# A minibinder for a RelE-family toxin

The target was the RelE-family toxin component of a toxin-antitoxin system from the Parcubacteria group.

Target sequence: MFMGYQYKTFFFGNVKEFINSLSLKDQEKVIGAATTLGNGEFRSVSVKQLKGELKELRVKRYRLIFFIHTNTICFIRIFIKKSQKTPKNEIELAEKIYKLYTNK

Starting minibinder: DNIIEVDLSYRGRKLRARLLIFSDDNFFVAFTKKALRELLRDPKATDEELGKVARELAEKVAKRFGLRIVRAFQYKNSFFFRMKNR

Predicted complex (target, then binder):
């Protein structure tokens, strides 16, 4: 058996850079949660529907905006929670990225 | 360059792992408990038994890519290994 994953994961460069800047403990939590999504275990982590195809993975104080396209989970934004509401500017930027990436 | 797929063998059975690349010196590999139980053909394998197998597999990945394991941790149903260049 060669496959242990349900989805491929892809981290945009800015997300990788942000994760690399975190403490080792926080990296473990963020990467652990993101990998859990890749395994298809959405109910094991905290996911919020944002707008359209955009979703948010919630890990401690961190928020990762992602979408799923052609069996790949694409993590496109990461930021530190400032309030319970996802900032409007983050949603708008994520929508732009989504449209460019998917040609919509 | 986010992921390198790595084919591994354990006791004559095959497992495909994914080496996650976060920088030129920050790597992660993970093994789900389900995949490990399937690899062992032992649905009753304990977390301790699975963790030992996961470590052995992670060491094979590290050796193949000139890496060393610097951290092992568990998150939900997976064992994780953080690696750096030797």

All structures and effects described here were computed by comparing predicted complexes, and none was measured.

## The target's N-terminus

Round 1 made Leu15Ser + Ala35Asp in the binder. Leu15, on strand 2, only grazed the target's Met1, and Ala35, on the first helix, had no lasting contact. Predicted binding was essentially unchanged. Ser15 brushed Met1 and Phe2, while Asp35 lay against Met3 and hydrogen-bonded to the Gly4 backbone. These additions at the chain end brought no net benefit, and the starting design stayed.

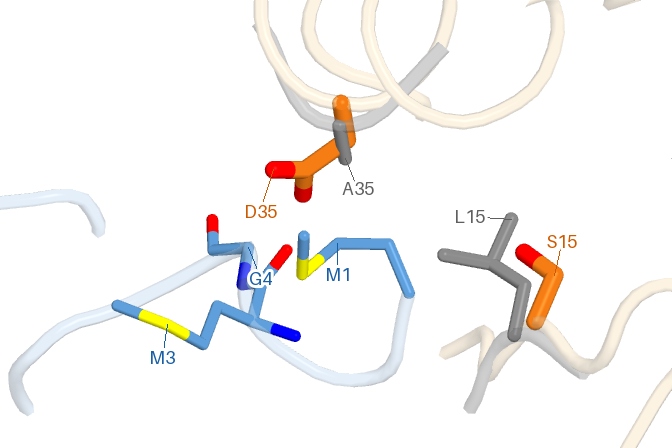
Leu15Ser + Ala35Asp near target Met1, Met3 and Gly4, with old side chains gray, new ones orange and target residues blue. Here and below, any dashes link polar atoms that lie close in one sampled model; some don't hold up in repeat predictions, and the text doesn't count them.

Round 2 tried Ala30Lys + Glu38Ala. Ala30, on binder strand 3, hydrogen-bonded through its backbone to the target's Tyr5, while Glu38, on the first helix, had no steady partner. Computed binding went down sharply, and the pair was dropped. Lys30 reached target Thr35 and Asn39 in place of the Tyr5 bond, Ala38 met Met3, and binder Asn2 no longer rested on Phe11. A long lysine may have crowded a spot suited to a small residue, though neither mutation was tested alone.

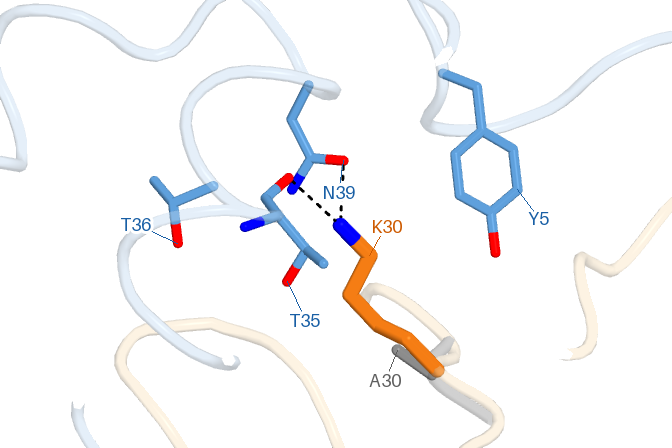
Ala30Lys with target Tyr5, Thr35, Thr36 and Asn39.

## Binder strand 4 and the target helix

In round 3, Lys76Leu changed a binder loop residue that lightly touched the target's Thr36 and Ser44. The computed effect was neutral. Leucine settled more fully against both, but a hydrophobic group probably gains little from these small polar partners. Lys76 was retained.

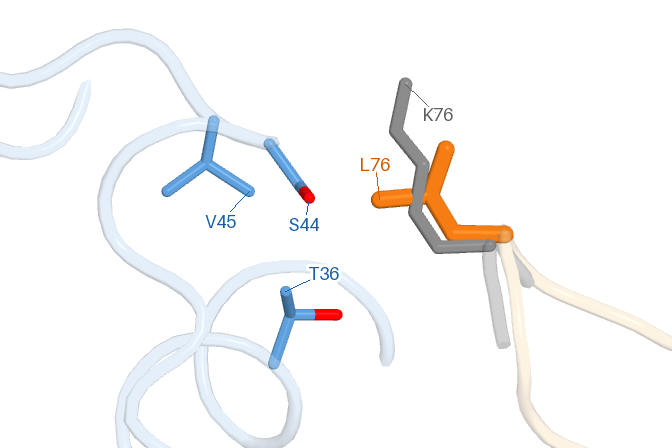
Lys76Leu with target Thr36, Ser44 and Val45.

Round 4, Tyr75Phe, removed the hydroxyl from a strand 4 ring lying on Lys29, Gly32 and Ala33 of the target helix. Predicted binding held level. Phenylalanine kept all three contacts, suggesting that the hydroxyl contributed little here. The starting design remained the best design so far.

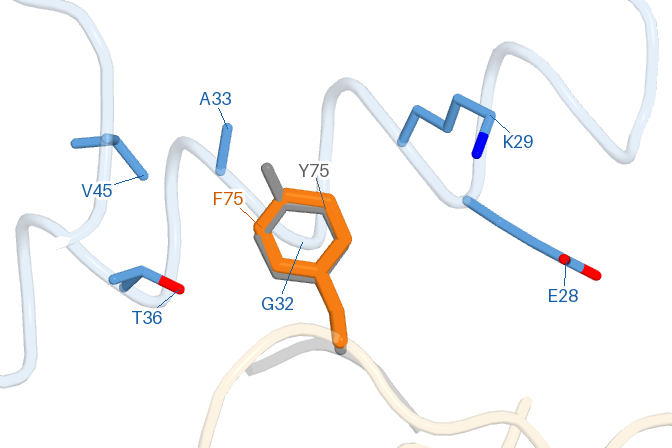
Tyr75Phe with target Glu28, Lys29, Gly32, Ala33, Thr36 and Val45.

Round 5 replaced the same ring over Lys29, Gly32 and Ala33 with a short, branched side chain, Tyr75Val. This design was predicted to bind far more weakly and was discarded. Its placement on the target was too uncertain to read contacts from. Glycine and alanine leave a shallow patch on a helix, which a ring can cover and valine presumably could not reach.

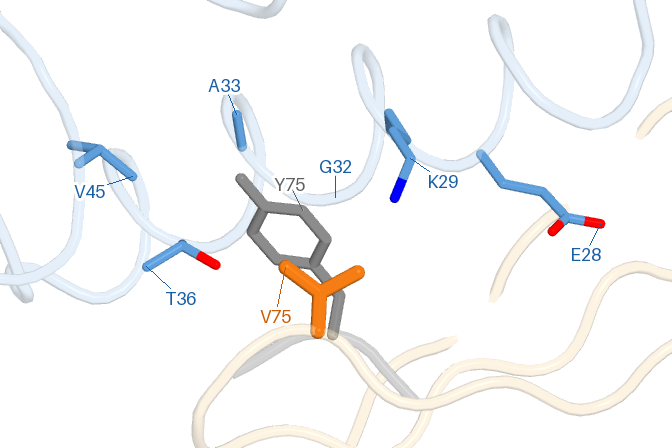
Tyr75Val with target Glu28, Lys29, Gly32, Ala33, Thr36 and Val45.

## Strand 2 and the two flanks of the sheet

Round 6 combined Arg16Lys + Arg18Gln on binder strand 2. Arg16 skimmed the target's Met1, Phe2, Met3 and Tyr5. Arg18 lay on Tyr5 and Lys8, with hydrogen bonds to Tyr5 and the Tyr7 backbone. Predicted binding was stronger, and this became the best design so far.

Lys16 packed against target Met1, Met3 and Tyr5 and paired backbone to backbone with Phe2 and Gly4. Gln18 stayed on Tyr5 and Lys8 and bonded to the backbones of Tyr7 and Thr9. On binder strand 1, Ile3, Glu5 and Asp7 gained contacts with Lys8, Tyr5 and Met1, respectively, although Ala30 lost its Tyr5 bond. The target's N-terminus seems to have lined up along the binder strand, and removing a positive charge beside Lys8 may have helped. The credit belongs to the pair.

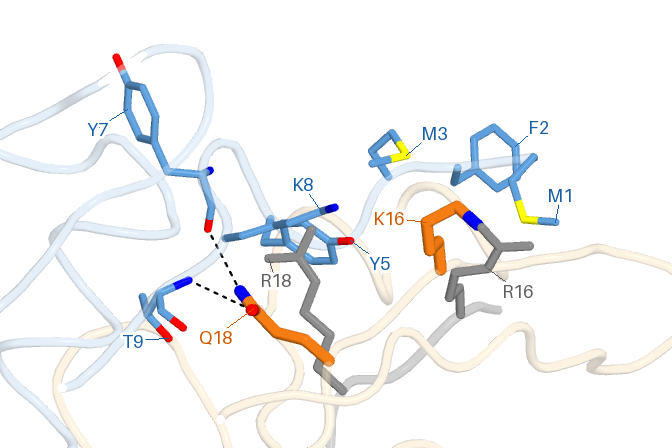
Arg16Lys + Arg18Gln with target Met1, Phe2, Met3, Tyr5, Tyr7, Lys8 and Thr9.

On that new background, round 7 tested Tyr75Phe + Ser78Asn. Tyr75 covered target Lys29, Gly32 and Ala33, and Ser78, on strand 5, hydrogen-bonded to Asn39. The combination was computed to be unfavorable and was set aside. Asn78 kept the Asn39 bond, but Phe75 lost touch with Lys29. Since Tyr75Phe alone had been neutral, the bulkier asparagine is the likelier cause, though that earlier test used a different background.

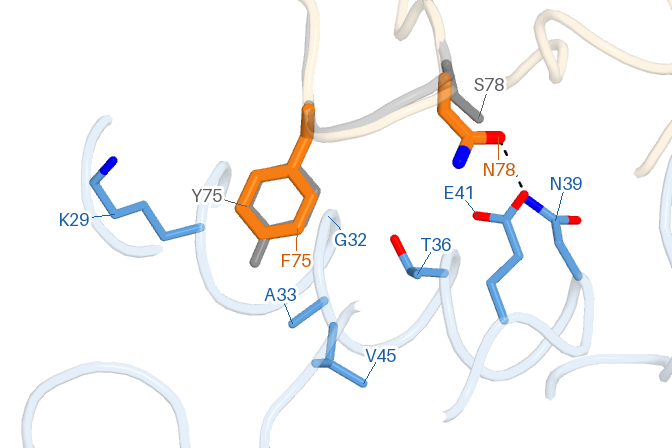
Tyr75Phe + Ser78Asn with target Lys29, Gly32, Ala33, Thr36, Asn39, Glu41 and Val45.

Round 8 introduced Asp7Glu + Leu39Glu. Binder Asp7 rested on the target's Met1, and Leu39, on the first helix, grazed Phe2. Computed binding hardly moved, so neither was kept. Both glutamates reproduced the old contacts, while binder Lys16 came away from Tyr5. This rim appeared tolerant of side-chain length and charge.

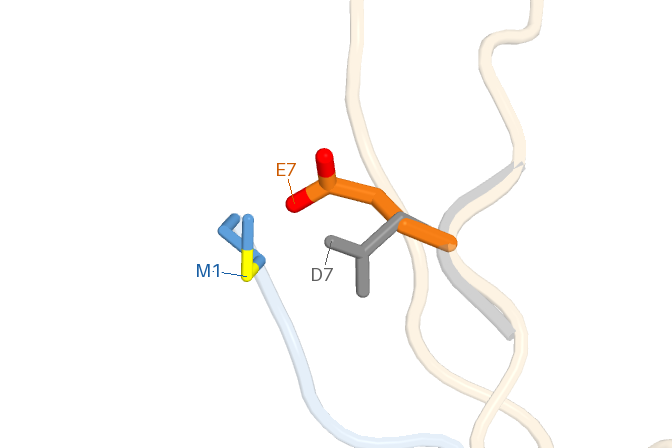
Asp7Glu beside target Met1.

## The binder's sheet against the target helices

Round 9 was Phe73Asn, at a strand 4 ring that packed on the target's Glu28. Predicted binding was much weaker, and Phe73 stayed. Asparagine hydrogen-bonded to Glu28, but the packing disappeared, as did the more distant contacts of binder Asp7, Lys14 and Lys16 with Met1 and Phe2. A polar bond that competes with water was probably a poor exchange for a ring covering the glutamate's carbon chain.

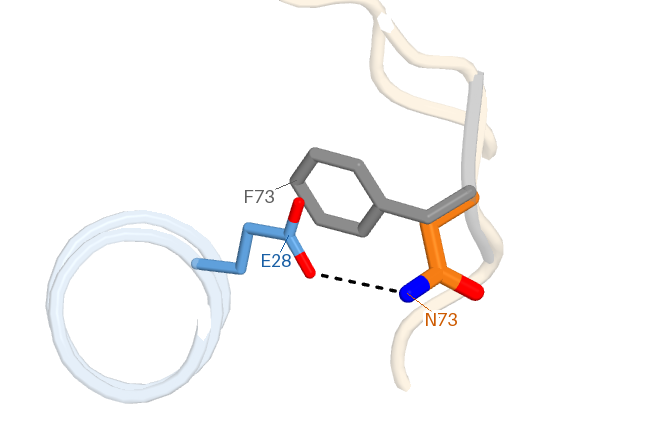
Phe73Asn beside target Glu28.

Round 10 made Phe22Met on strand 2. The phenylalanine sat among the target's Phe11, Lys16, Ile19 and Ile31, with its backbone bonded to Asn20. Computed binding went up, and Met22 joined Lys16 and Gln18 in the best design so far. Methionine preserved every one of those contacts, and neighboring binder Ile21 gained a backbone hydrogen bond to the target's Lys16. A flexible hydrophobic chain may fit this pocket more comfortably than a rigid ring, letting the strand draw closer.

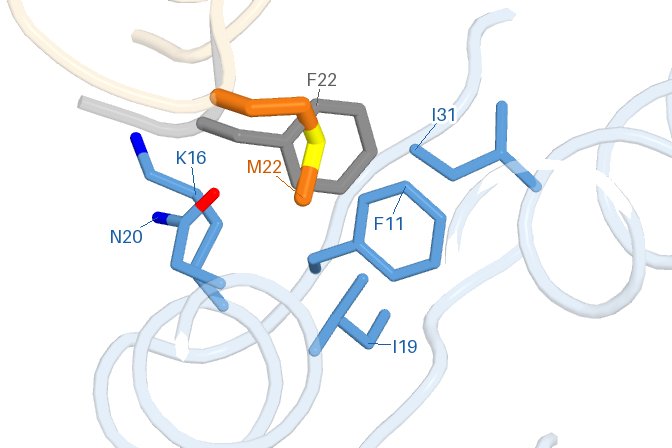
Phe22Met with target Phe11, Lys16, Ile19, Asn20 and Ile31.

In round 11, Ala35Glu lengthened a binder helix residue that now just reached the target's Gly4. There was no appreciable change in predicted binding. Glu35 bonded to the Gly4 backbone, much as Asp35 had, while binder Asp7 and Lys14 lost their packing on Met1. Gain and loss may have cancelled, and the alanine remained.

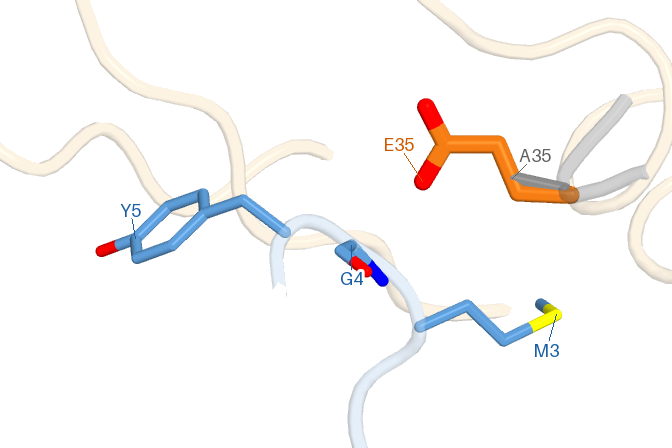
Ala35Glu with target Met3, Gly4 and Tyr5.

Round 12 put a small polar residue, Tyr75Asn, in place of the ring on target Lys29, Gly32 and Ala33. The variant was predicted to bind more weakly and was not carried forward. Asn75 hydrogen-bonded to Thr36, and binder Asn77 to Ser44, but the packing on the helix was gone. Taken with the phenylalanine and valine results, this pointed to a need for a broad, flat side chain.

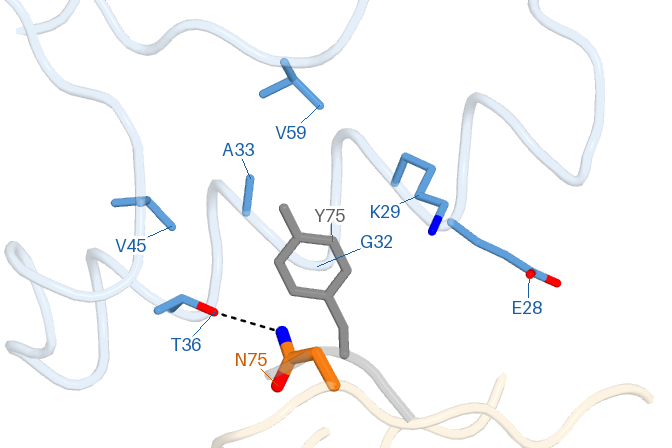
Tyr75Asn with target Glu28, Lys29, Gly32, Ala33, Thr36, Val45 and Val59.

Round 13 paired Glu5Gln + Arg82Gly. Binder Glu5 packed on the target's Tyr5 and Lys8, hydrogen-bonding to the first and forming a salt bridge with the second. Arg82, on strand 5, leaned on Leu24. Computed binding fell, and both mutations were rejected. Gln5 held on to Tyr5 but lost Lys8, Gly82 had no stable contact, and binder Arg71 shifted its packing from Glu28 to Leu24. The missing charge pair, the missing arginine or glycine's poor fit in a strand could each have contributed.

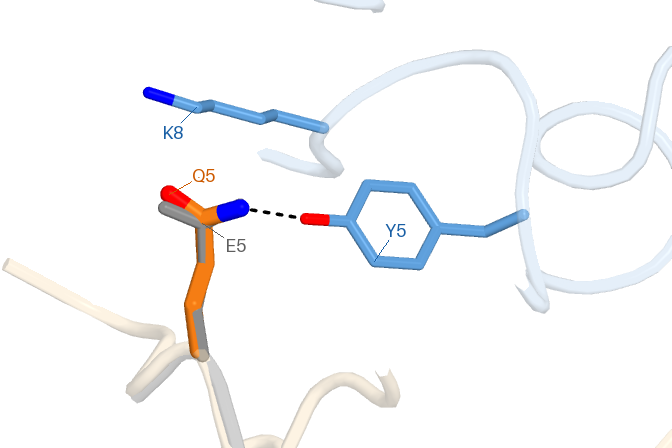
Glu5Gln with target Tyr5 and Lys8.

Round 14 brought Leu39Ile + Phe73Tyr, at binder residues lying against the target's Phe2 and Glu28, respectively. Predicted binding stayed about the same, and the pair was not adopted. Ile39 let go of Phe2, while Tyr73 kept the Glu28 packing and added a hydrogen bond to its backbone. Set beside Phe73Asn, this suggested that the ring was the important feature at 73.

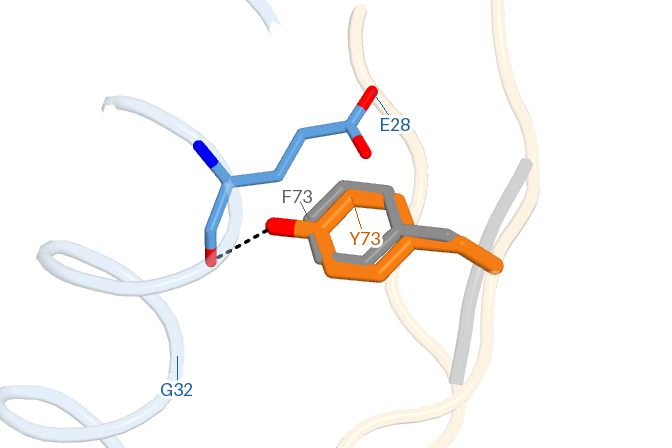
Phe73Tyr with target Glu28 and Gly32.

## Around the target's Met1 and Phe2

Round 15, Arg13Tyr, altered a strand 2 residue that rested on the target's Phe2. The mutation was computed to be neither favorable nor unfavorable. Tyrosine found no steady partner, so the arginine's contact was probably worth little. Arg13 was left in place.

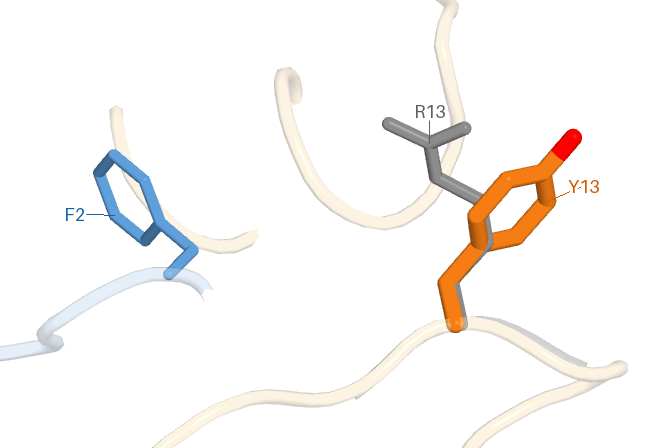
Arg13Tyr near target Phe2.

Round 16 tried Lys14Arg next door, where the lysine packed on target Met1 and paired its backbone with Phe2. Computed binding was much as before, and Lys14 stayed. Arginine made the same contacts, as one might expect when the hydrogen bond is a main-chain one and both side chains offer a long aliphatic stem.

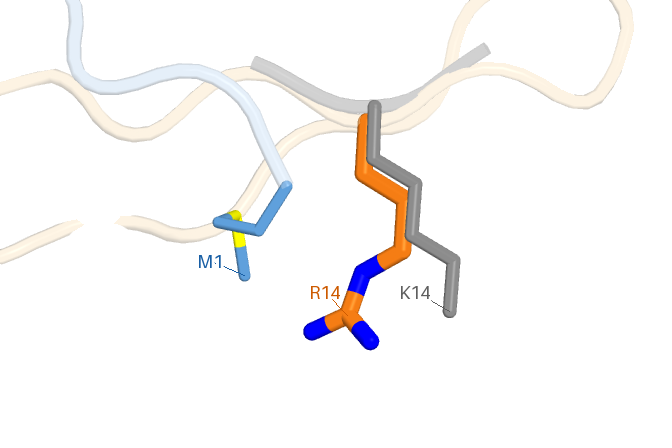
Lys14Arg beside target Met1.

Round 17 reversed a charge on the binder's first helix with Glu38Lys, where the glutamate lay against the target's Phe2. The design was predicted to bind about equally well and was not taken up. Lys38 only brushed Phe2, and with no charged partner in contact, the sign of the charge apparently mattered little.

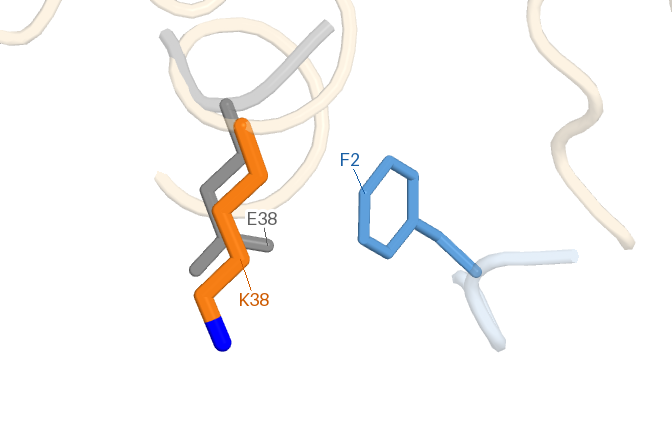
Glu38Lys near target Phe2.

## What the target wants from a binder

The best design overall came from round 10 and carried Arg16Lys + Arg18Gln + Phe22Met. Its complex was confidently modelled, and its predicted binding was far stronger than that of the starting design.

Final minibinder: DNIIEVDLSYRGRKLKAQLLIMSDDNFFVAFTKKALRELLRDPKATDEELGKVARELAEKVAKRFGLRIVRAFQYKNSFFFRMKNR

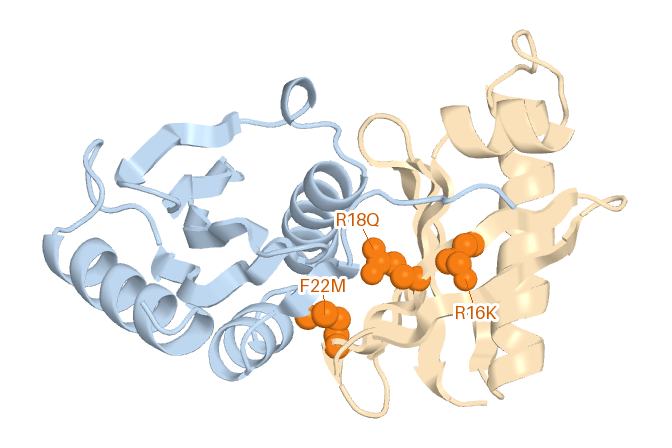
The final complex, with the target pale blue, the binder pale orange and side chains that differ from the start as orange spheres.

The predictions favor a binder strand that pairs with the target's N-terminal backbone, with Lys16 and Gln18 together preferred over two arginines. At binder position 22, they favor a flexible hydrophobic methionine in the pocket formed by target Phe11, Lys16, Ile19 and Ile31. They also favor aromatic rings against the target helix, at 73 over Glu28 and at 75 over Lys29, Gly32 and Ala33, where phenylalanine and tyrosine both appeared acceptable.

Evidence from paired mutations is less certain, but it supports keeping binder Ala30 and Ser78 small, Glu5 acidic opposite target Lys8, and Arg82 against Leu24. Binder Phe28 on Ile31, Phe80 on Gly32 and Thr35, and the Arg71 salt bridge to Glu28 were part of the modelled interface but were never mutated.

The clearest thing to avoid is trading either ring at 73 or 75 for a small side chain, which lowered predicted binding even when a new hydrogen bond formed. The substitutions tried at binder positions 7, 13, 14, 15, 35, 38, 39 and 76 offered no computed gain, so extra contacts along these edges appear less valuable than backbone pairing and well-fitted packing.